The starting design is a nanobody directed at a VOC domain-containing protein from Algoriphagus. Every structure here is a prediction, and every verdict on binding is drawn from those predictions, with nothing measured.

Target sequence: MIDIERLDHVLITIPPNTREEVKRFYTETLLLKEIPGTHPNGAIWIQIGEIELHIREEDDHQSASARHSAWVVKDLEAAKAFLQKENIEISFSSLIEGRDRCFFRDPWGNRFELIEYGK

Starting nanobody: QVQLQESGGGLVQAGGSLRLSCVASGRPVSTLFMVWFRQAPGKERKFVAAITGTYLAYAESVKGRFTISRDNAKNTVHLQMNSLKPEDTAVYYCHSFTVESSDAYWGKGTQVTVSS

Modelled complex:
């Protein structure tokens, strides 16, 4: 039996030779916090709430996937306005009971869902 | 629905240049993630270059030789291929997608053959 306690981190990929632009997007455009240091495989580590997002260059990076993680935000309308101000397209899915949500992709195709509960 | 049509392939000697075009229809190309892939006979498709908004990306093997660009007025993405090598021989495919996971499309491809 695998006795799982929690999700520790997720990993996404990016195209070769994009590391510096990717770091700027996540830290300067999305205003997320980089976890400093030298990380395995030259990865960029970003703090997402209580978990880490690991970002690594990959020759076969797949950009059109439906794969995503979902991030809970305190104010989805503010998040949408922020993304639109940054010229990041958002899309919407059907309502799920008890939560509002939208999707976006980073410039390299990685897909994310933003969720607000309790509204 | 998006449709993609590639053109500009052909036969060229090593060291030469070609310019590929991918015309999109159904949606403004400025709203699309646009990617070039290539596939050599008997091999998997490999990423070549991508353009999204102002962001560009290139495979290591083509960086410095290939340039991707977008012409919004003609709804077209270009791949300028310089200093071509025999190992660049492949069918080149245009690929597009959006934030919506069901909106992903491939063109039919254009053959590039580089003779030594």
């Amino acid at each position: 039996m695998i006795d799982i306690e929690r999700l520790d981190h997720v990993l996404i990929t990016i195209p070769p030779n994009t590391r510096e632009e990717v770091k700027r997007f996540y830290t300067e455009t999305l205003l997320l916090k980089e976890i400093p240091g030298t990380h395995p495989n030259g990865a960029i580590w970003i703090q997402i709430g209580e978990i880490e997002l690991h970002i690594r260059e990959e020759d076969d990076h797949q950009s059109a996937s439906a794969r995503h993680s979902a991030w809970v935000v305190k104010d989805l309308e503010a998040a949408k306005a922020f993304l639109q101000k940054e010229n990041i397209e958002i899309s919407f899915s059907s309502l799920i009971e008890g939560r509002d949500r939208c999707f976006f992709r980073d410039p390299w195709g990685n897909r994310f869902e933003l969720i607000e509960y309790g509204k | 629905q998006v449709q993609l049509q590639e053109s500009g392939g052909g036969l060229v000697q090593a060291g030469g240049s070609l310019r590929l075009s991918c015309v999109a229809s159904g949606r403004p190309v400025s709203t699309l993630f646009m990617v070039w892939f290539r596939q050599a006979p008997g091999k998997e498709r490999k990423f070549v270059a991508a353009i999204t908004g102002t962001y560009l990306a290139y495979a290591e093997s083509v960086k410095g030789r290939f340039t991707i660009s977008r012409d919004n007025a003609k709804n077209t993405v270009h791949l300028q291929m310089n200093s071509l090598k025999p190992e660049d021989t492949a069918v080149y495919y245009c690929h597009s997608f959006t934030v919506e996971s069901s909106d992903a499309y491939w063109g039919k491809g254009t053959q590039v053959t580089v003779s030594s």

Residues are numbered sequentially along each chain, not by an antibody scheme. The nanobody's CDR3 lies against a target strand, with Phe97 resting on the target's Ser63, Ala64, Arg105 and Gly109, and Val99 on its Glu89, Ser91, Phe103 and Phe104. In CDR1, Arg27 forms a salt bridge with target Glu89, while Phe33 covers target Arg105, Pro107 and Gly109. Thr52 and Tyr55 of CDR2 meet the target loop around Pro107, and the framework reaches target Pro15 and Asn17. Each variant is made from the best design so far, called the parent, and compared with it.

## Variant 1: position 33

Histidine in place of Phe33, in CDR1, is predicted to be harmful. The smaller, more polar ring still lies on target Arg105 but gives up Pro107 and Gly109. The binder's Thr52, Tyr55 and Phe97 also lose packing against target Pro107, Trp108 and Ala64, respectively. In this pose, phenylalanine seems to help seat the nanobody on the Pro107 loop.

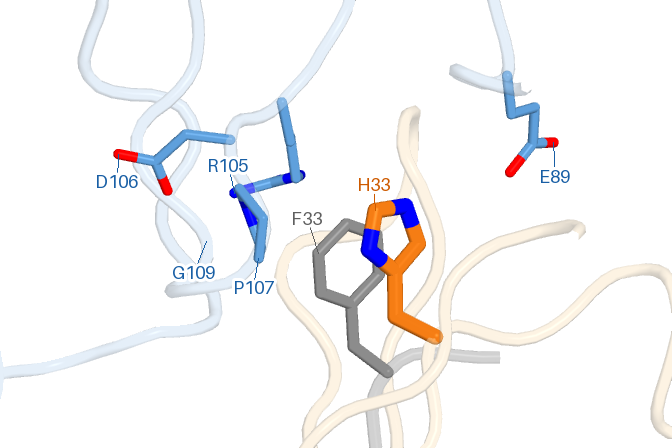
Histidine (orange) in place of Phe33 (gray), with target residues including Arg105, Pro107 and Gly109 in blue. Dashes in these pictures mark polar contacts in a single prediction; the description keeps to bonds found in a majority of the models.

## Variant 2: positions 33 and 56

With histidine in place of Phe33 and alanine in place of Leu56, the design scores below the parent. Leu56, in CDR2, only grazes target Thr18 and Glu21, so it has little direct contact to lose. The model cannot place this variant reliably, which leaves the effect of each mutation unclear.

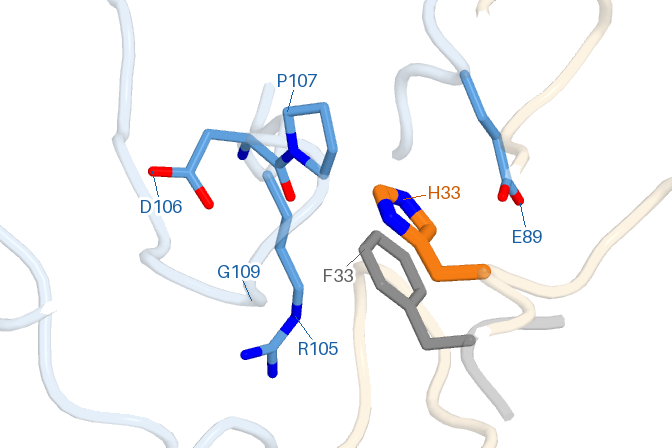
Histidine in place of Phe33, shown with target Glu89, Arg105, Pro107 and Gly109.

## Variant 3: positions 33 and 100

Predicted affinity decreases with histidine in place of Phe33 and aspartate in place of Glu100. His33 again keeps only target Arg105, and binder Thr52 loses its packing on Pro107, although Tyr55 picks up target Thr29. Either acid at CDR3 position 100 makes only glancing contact. The resemblance to the first variant points to the histidine, and the starting design remains the parent.

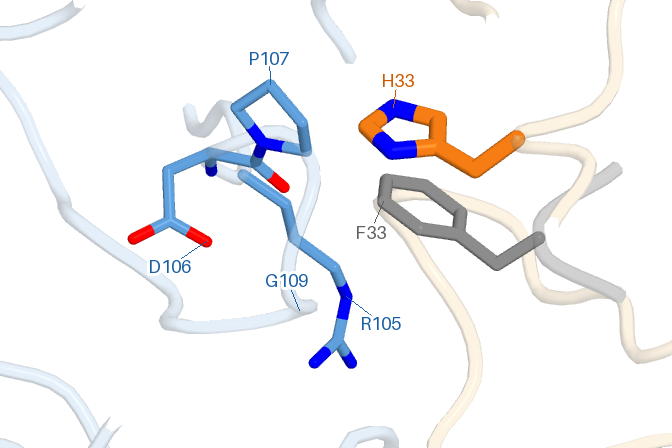
Histidine in place of Phe33, near target Arg105, Asp106, Pro107 and Gly109.

## Variant 4: positions 55 and 56

Phenylalanine in place of Tyr55 and alanine in place of Leu56, both in CDR2, make the nanobody more likely to bind, by the model. The ring at 55 keeps target Pro107 and Trp108 and adds Arg24 and Phe25, on a helix. The backbone of Ala56 hydrogen bonds to that same Arg24. Target Glu21 gains packing from binder Ala57 and a salt bridge from Lys63, while binder Phe33 comes off Pro107.

Losing the hydroxyl may suit the ring to this largely nonpolar patch, and a shorter neighbor may let the backbone approach the helix. Neither mutation is tested alone, and both are carried forward.

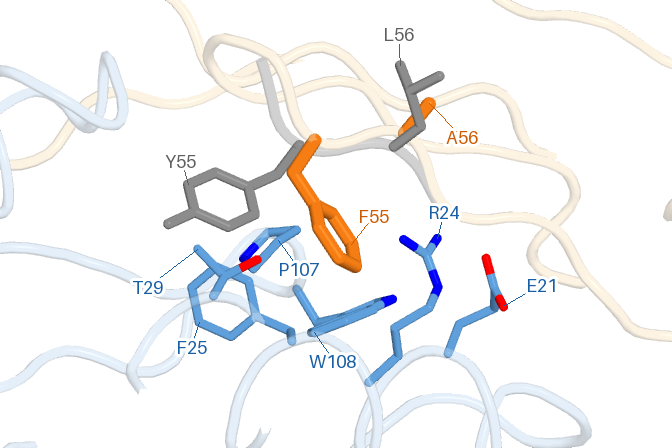
Phenylalanine in place of Tyr55 and alanine in place of Leu56, with the old binder laid onto the new pose beside target Glu21, Arg24, Phe25, Pro107 and Trp108.

## Variant 5: position 58

Phenylalanine in place of Tyr58 is predicted to be harmless, scoring about level with the parent. This CDR2 residue hydrogen bonds to target Glu21 through its backbone in both designs, which probably explains why the hydroxyl is dispensable. The parent keeps its tyrosine.

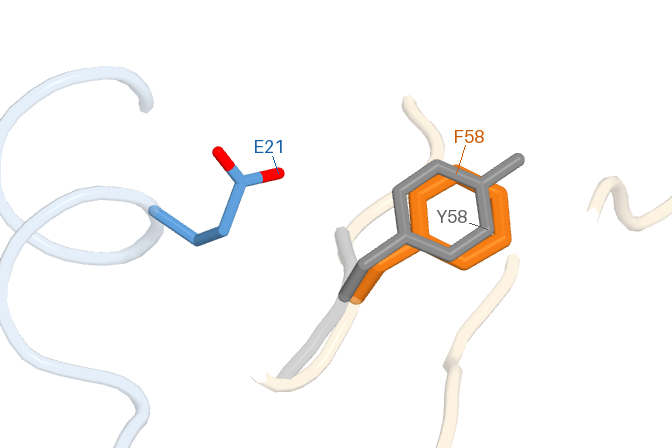
Phenylalanine in place of Tyr58, next to target Glu21.

## Variant 6: position 33

On the parent carrying Phe55 and Ala56, histidine in place of Phe33 is predicted to be advantageous. Here either ring packs only against target Arg105, and the gains appear elsewhere. Binder Thr54 hydrogen bonds to target Glu86, and target Glu89 regains its salt bridge with Arg27 and adds a hydrogen bond to the backbone of Val99.

The same mutation is predicted to harm the starting design. A plausible reading is that the CDR2 changes have already removed the phenylalanine's broader packing, so histidine has nothing to forfeit. His33 joins the parent.

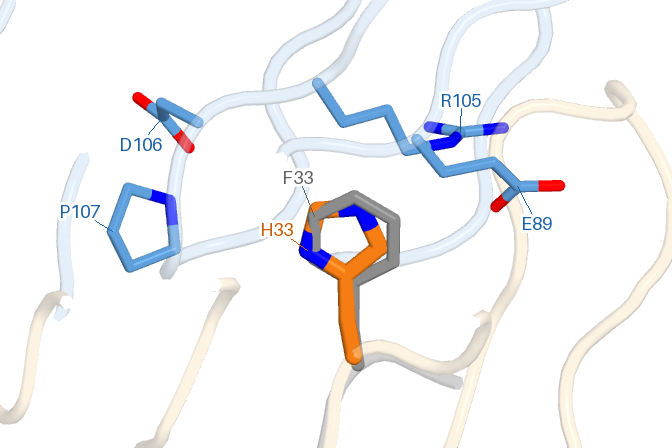
Histidine in place of Phe33, among target Glu89, Arg105, Asp106 and Pro107.

## Variant 7: positions 55 and 56

Arginine in place of Phe55, together with glycine in place of Ala56, scores far below the parent. No dependable pose emerges, so the explanation rests on chemistry. Arginine would bring a positive charge to the patch formed by target Phe25, Pro107 and Trp108, close to the like-charged Arg24. Glycine may also loosen the backbone that bonds to Arg24.

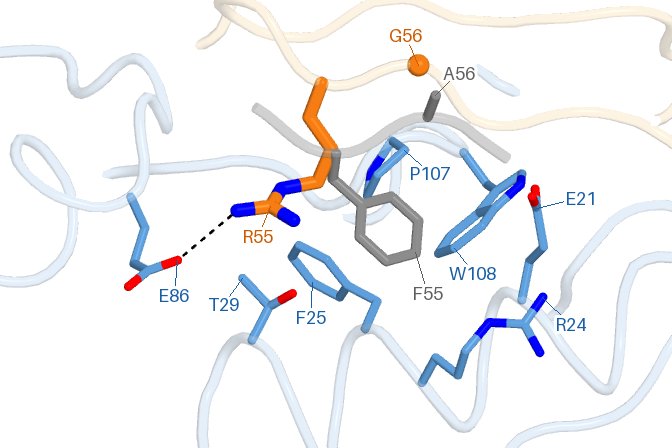
Arginine in place of Phe55 and glycine in place of Ala56, with target Arg24, Phe25, Pro107 and Trp108.

## Variant 8: positions 31 and 97

Leucine in place of Thr31 and asparagine in place of Phe97 are predicted to be severely damaging as a pair. In the parent, Thr31 of CDR1 just brushes target Glu89, whereas Phe97 lies across Ser63, Arg105 and Gly109. A small polar amide probably cannot replace that broad ring, but the variant's placement is uncertain and the leucine may share the blame.

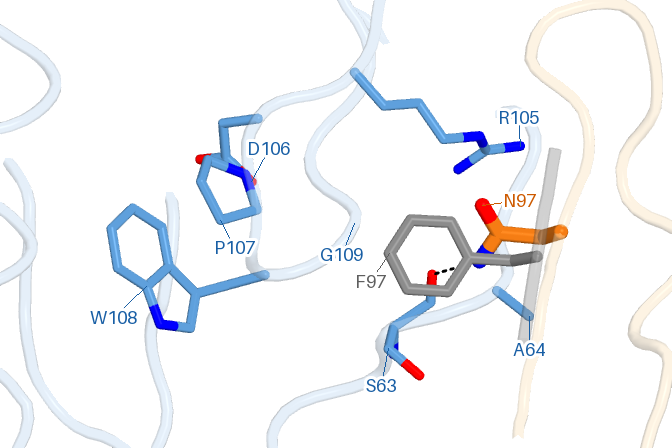
Asparagine in place of Phe97, with target Ser63, Ala64 and the stretch from Arg105 to Gly109.

## Variant 9: positions 27 and 55

With valine in place of Arg27 and isoleucine in place of Phe55, predicted affinity decreases sharply. Valine cannot form the salt bridge to target Glu89. Isoleucine is still nonpolar, but its branched shape may fit target Phe25 and Trp108 less well than a flat ring. The model settles on no trustworthy arrangement, and the two effects cannot be separated.

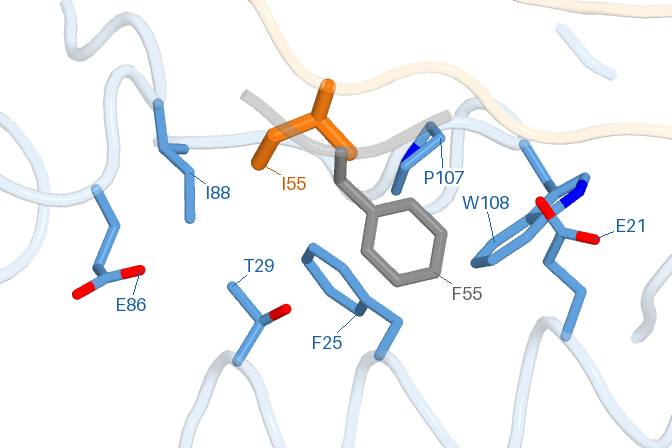
Isoleucine in place of Phe55, near target Phe25, Thr29, Pro107 and Trp108.

## Variant 10: position 97

Leucine in place of Phe97 leaves the nanobody much less likely to bind, by the model. Leucine keeps target Ser63 and Arg105 but trades Gly109 for Ala64. The binder's His33 and Ala50 gain contact with target Pro107, while Thr54 loses its hydrogen bond to Glu86, Val99 its backbone bond to Glu89, and Ala57 its packing on Glu21.

This single mutation suggests that being hydrophobic is not enough at 97. The ring's size and flatness may set how the rest of the interface lines up.

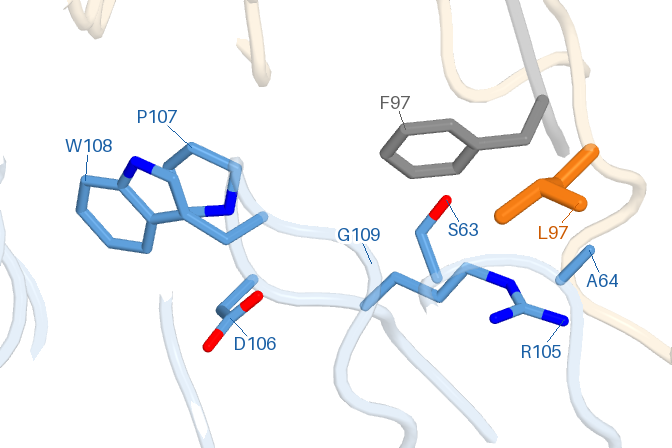
Leucine in place of Phe97, beside target Ser63, Ala64, Arg105 and Gly109.

## Variant 11: positions 30 and 99

Threonine in place of Ser30 with glutamate in place of Val99 is predicted to be very harmful. CDR1 position 30 stays at the margin of the interface. Glu99 adds hydrogen bonds to target Ser91, Phe104 and Arg105 and a salt bridge with Arg111, while binder Glu100 loses its bond to Ser91.

These mostly favorable-looking contacts do not explain the result. One possibility is that stripping water from a carboxylate beside target Phe103 and Phe104 costs more than the new bonds return.

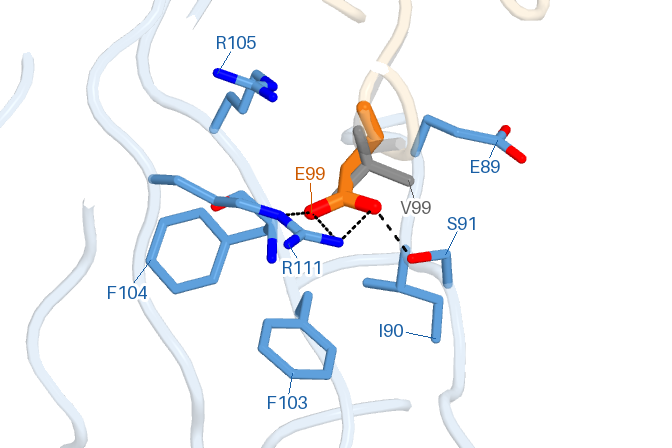
Glutamate in place of Val99, among target Glu89, Ser91, Phe103, Phe104 and Arg111.

## Variant 12: positions 53 and 97

The variant with alanine in place of Gly53 and proline in place of Phe97 scores far below the parent, and its pose is unresolved. Proline removes the aromatic face that covers target Arg105 and constrains the CDR3 backbone. Alanine adds a methyl group where CDR2 skims target Glu86, Asn87 and Ile88. Either could contribute, though the drop fits the other replacements of Phe97.

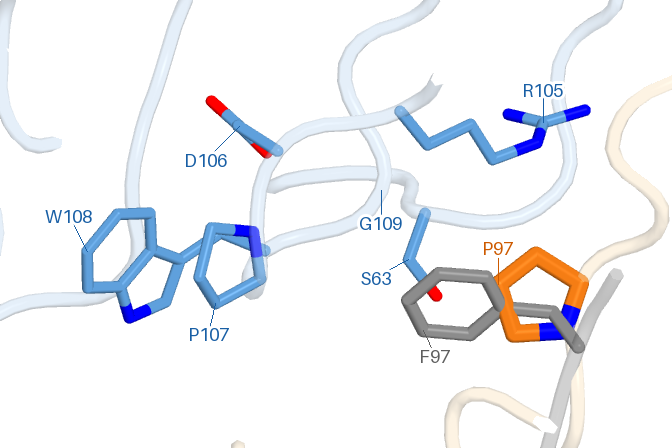
Proline in place of Phe97, with target Ser63 and the stretch from Arg105 to Gly109.

## Variant 13: positions 53 and 101

Predicted affinity decreases steeply with lysine in place of Gly53 and valine in place of Ser101. Both original residues touch the target only lightly, Ser101 from CDR3 near Ala64 and Arg105. With no reliable pose for the variant, contacts offer no explanation. Bulkier side chains may crowd the interface or change the shape of the loops.

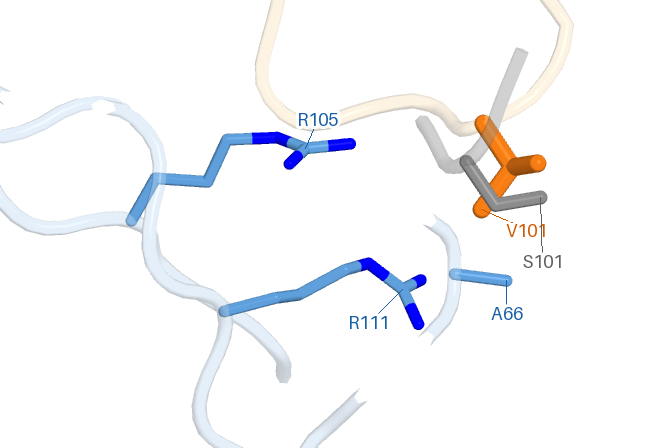
Valine in place of Ser101, near target Ala66, Arg105 and Arg111.

## Variant 14: positions 58 and 95

Combining histidine in place of Tyr58 with valine in place of His95 is predicted to be highly damaging. Position 58 sits loosely by target Asn17 and Glu21 either way. At the base of CDR3, valine cannot keep the histidine's hydrogen bond to target Ser63 and finds no lasting contact. Binder Lys63 also loses its packing on target Glu21, though it moves clear of the like-charged Arg24. The lost Ser63 bond is a plausible cause, but it is not tested separately.

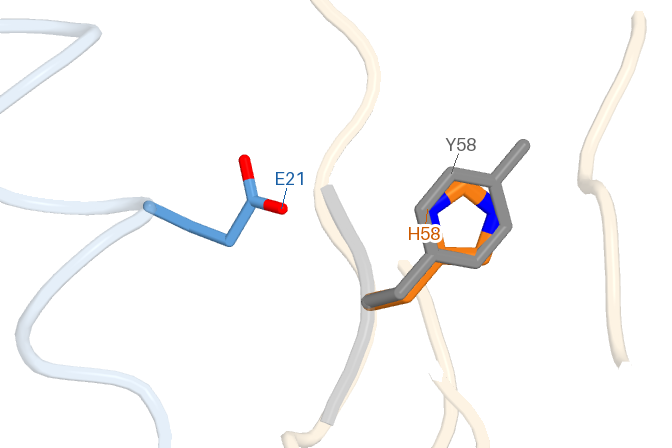
Histidine in place of Tyr58, next to target Glu21.

## Variant 15: positions 52 and 100

With glycine in place of Thr52 and aspartate in place of Glu100, the design is far less likely to bind, by the model. Glycine gives up the threonine's packing on target Pro107. Asp100 keeps a hydrogen bond to target Ser91 and gains a salt bridge with Arg111, but neighboring Val99 loses its backbone bond to target Glu89. The new charge pair apparently cannot offset the lost contacts and a possibly more flexible CDR2.

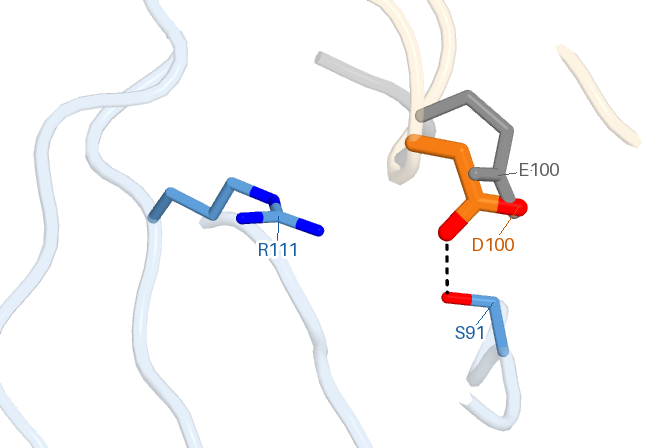
Aspartate in place of Glu100, beside target Ser91 and Arg111.

## Variant 16: positions 56 and 99

Tryptophan in place of Ala56 plus phenylalanine in place of Val99 scores far below the parent. The model gives no credible pose. Both mutations put large rings where the parent's backbone comes close enough to hydrogen bond, to target Arg24 from position 56 and to Glu89 and Arg111 from 99. Crowding at either site is a reasonable guess.

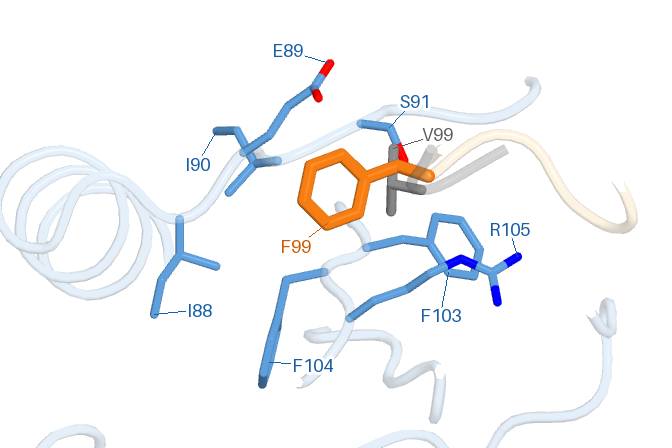
Phenylalanine in place of Val99, among target Glu89, Ser91, Phe103 and Phe104.

## Variant 17: positions 31 and 53

Glutamate in place of Thr31 and serine in place of Gly53 together bring a large decrease in predicted affinity. The variant cannot be placed with any certainty, but Glu31 could repel target Glu89. Serine, like alanine and lysine before it, adds a side chain at 53, where the loop may need glycine's small size or backbone freedom.

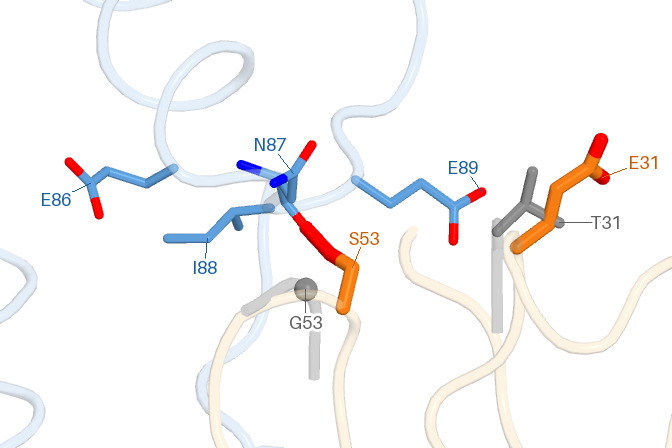
Serine in place of Gly53 and glutamate in place of Thr31, along target Glu86 to Glu89.

## Variant 18: positions 54 and 98

Asparagine in place of Thr54, paired with tyrosine in place of Thr98, is predicted to be helpful. In CDR2, Asn54 keeps the backbone-to-backbone bond with target Glu86. It exchanges threonine's other bond to Glu86 for bonds to the Lys85 backbone and Asn87, and packs against Glu86 and Asn87. An amide both donates and accepts hydrogen bonds, which may suit this helix end.

In CDR3, Tyr98 retains the backbone bond to target Arg105. Binder His33 gains a bond to the backbone of target Asp106, and Phe97 reaches Trp108, while framework Glu60 and Lys63 lose a bond to target Asn17 and packing on Glu21, respectively. The direct gains are at 54, but the pair shares the credit, and both are carried forward.

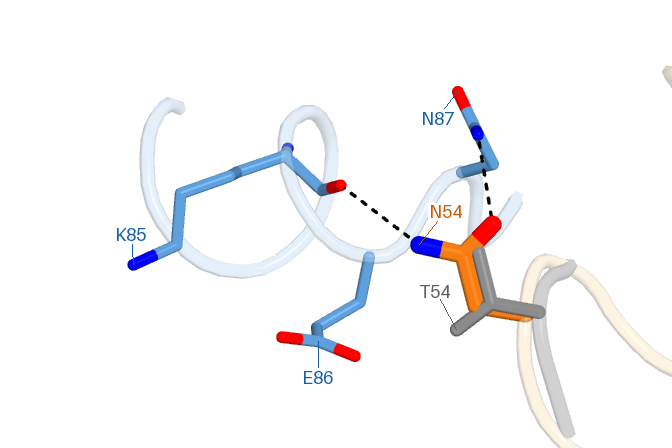
Asparagine in place of Thr54, beside target Lys85, Glu86 and Asn87.

## Variant 19: positions 31 and 95

Arginine in place of both Thr31 and His95 makes the nanobody much less likely to bind, by the model. Arg31 rests on target Glu89 without forming a salt bridge, and Arg95 keeps the hydrogen bond to Ser63. Binder Ala50, Gly53 and Lys63 gain contacts, but Asn54 loses target Lys85, Ala57 loses Glu21 and Phe97 loses Trp108. This exchange does not clearly account for so large a drop, though two long, charged side chains may be costly to accommodate.

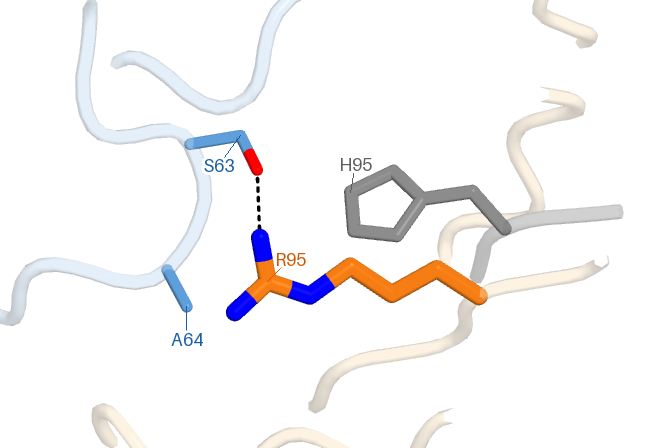
Arginine in place of His95, near target Ser63 and Ala64.

## The resulting design and what the target favors

The best design is variant 18, which scores far above the start. It carries histidine in place of Phe33, asparagine in place of Thr54, phenylalanine in place of Tyr55, alanine in place of Leu56 and tyrosine in place of Thr98, and its interface is predicted with confidence.

Final nanobody: QVQLQESGGGLVQAGGSLRLSCVASGRPVSTLHMVWFRQAPGKERKFVAAITGNFAAYAESVKGRFTISRDNAKNTVHLQMNSLKPEDTAVYYCHSFYVESSDAYWGKGTQVTVSS

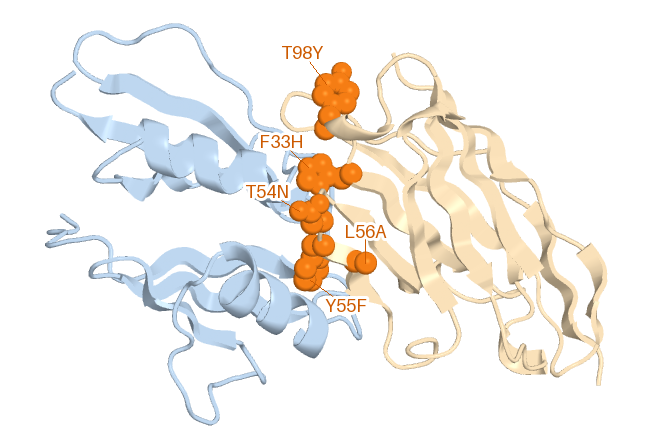
The whole final complex, with the target in pale blue, the binder in pale orange and the side chains that differ from the start as orange spheres.

The predictions favor a binder that surrounds the target's stretch from Phe103 to Arg111 with well-fitted nonpolar side chains. Phenylalanine at binder position 97 covers target Arg105, Trp108 and Gly109, and even leucine is a poor substitute. Phenylalanine at 55, with a small alanine beside it, links the target's Pro107 loop to the helix bearing Arg24 and Phe25. A compact valine at 99 rests on target Phe103 and Phe104 while the CDR3 backbone bonds to Glu89, Arg105 and Arg111.

Around these, the favored design uses polar partners: Arg27 for target Glu89, Asn54 for Lys85 to Asn87, His95 for Ser63, and Glu100 for Ser91 and Arg111. Histidine at 33 is predicted to help only with Phe55 and Ala56 present, so a rejected mutation can be worth retrying once the pose shifts. Position 58 accepts tyrosine or phenylalanine.

The predictions argue most directly against losing the ring at 97. On the weaker evidence of paired mutations, they also discourage charged or branched side chains at 55, charge or bulk at 99, tryptophan or glycine at 56, any side chain at 53, and replacing Thr31, Thr52 or His95. They favor preserving the nonpolar fit and close backbone approach over adding a salt bridge at their expense.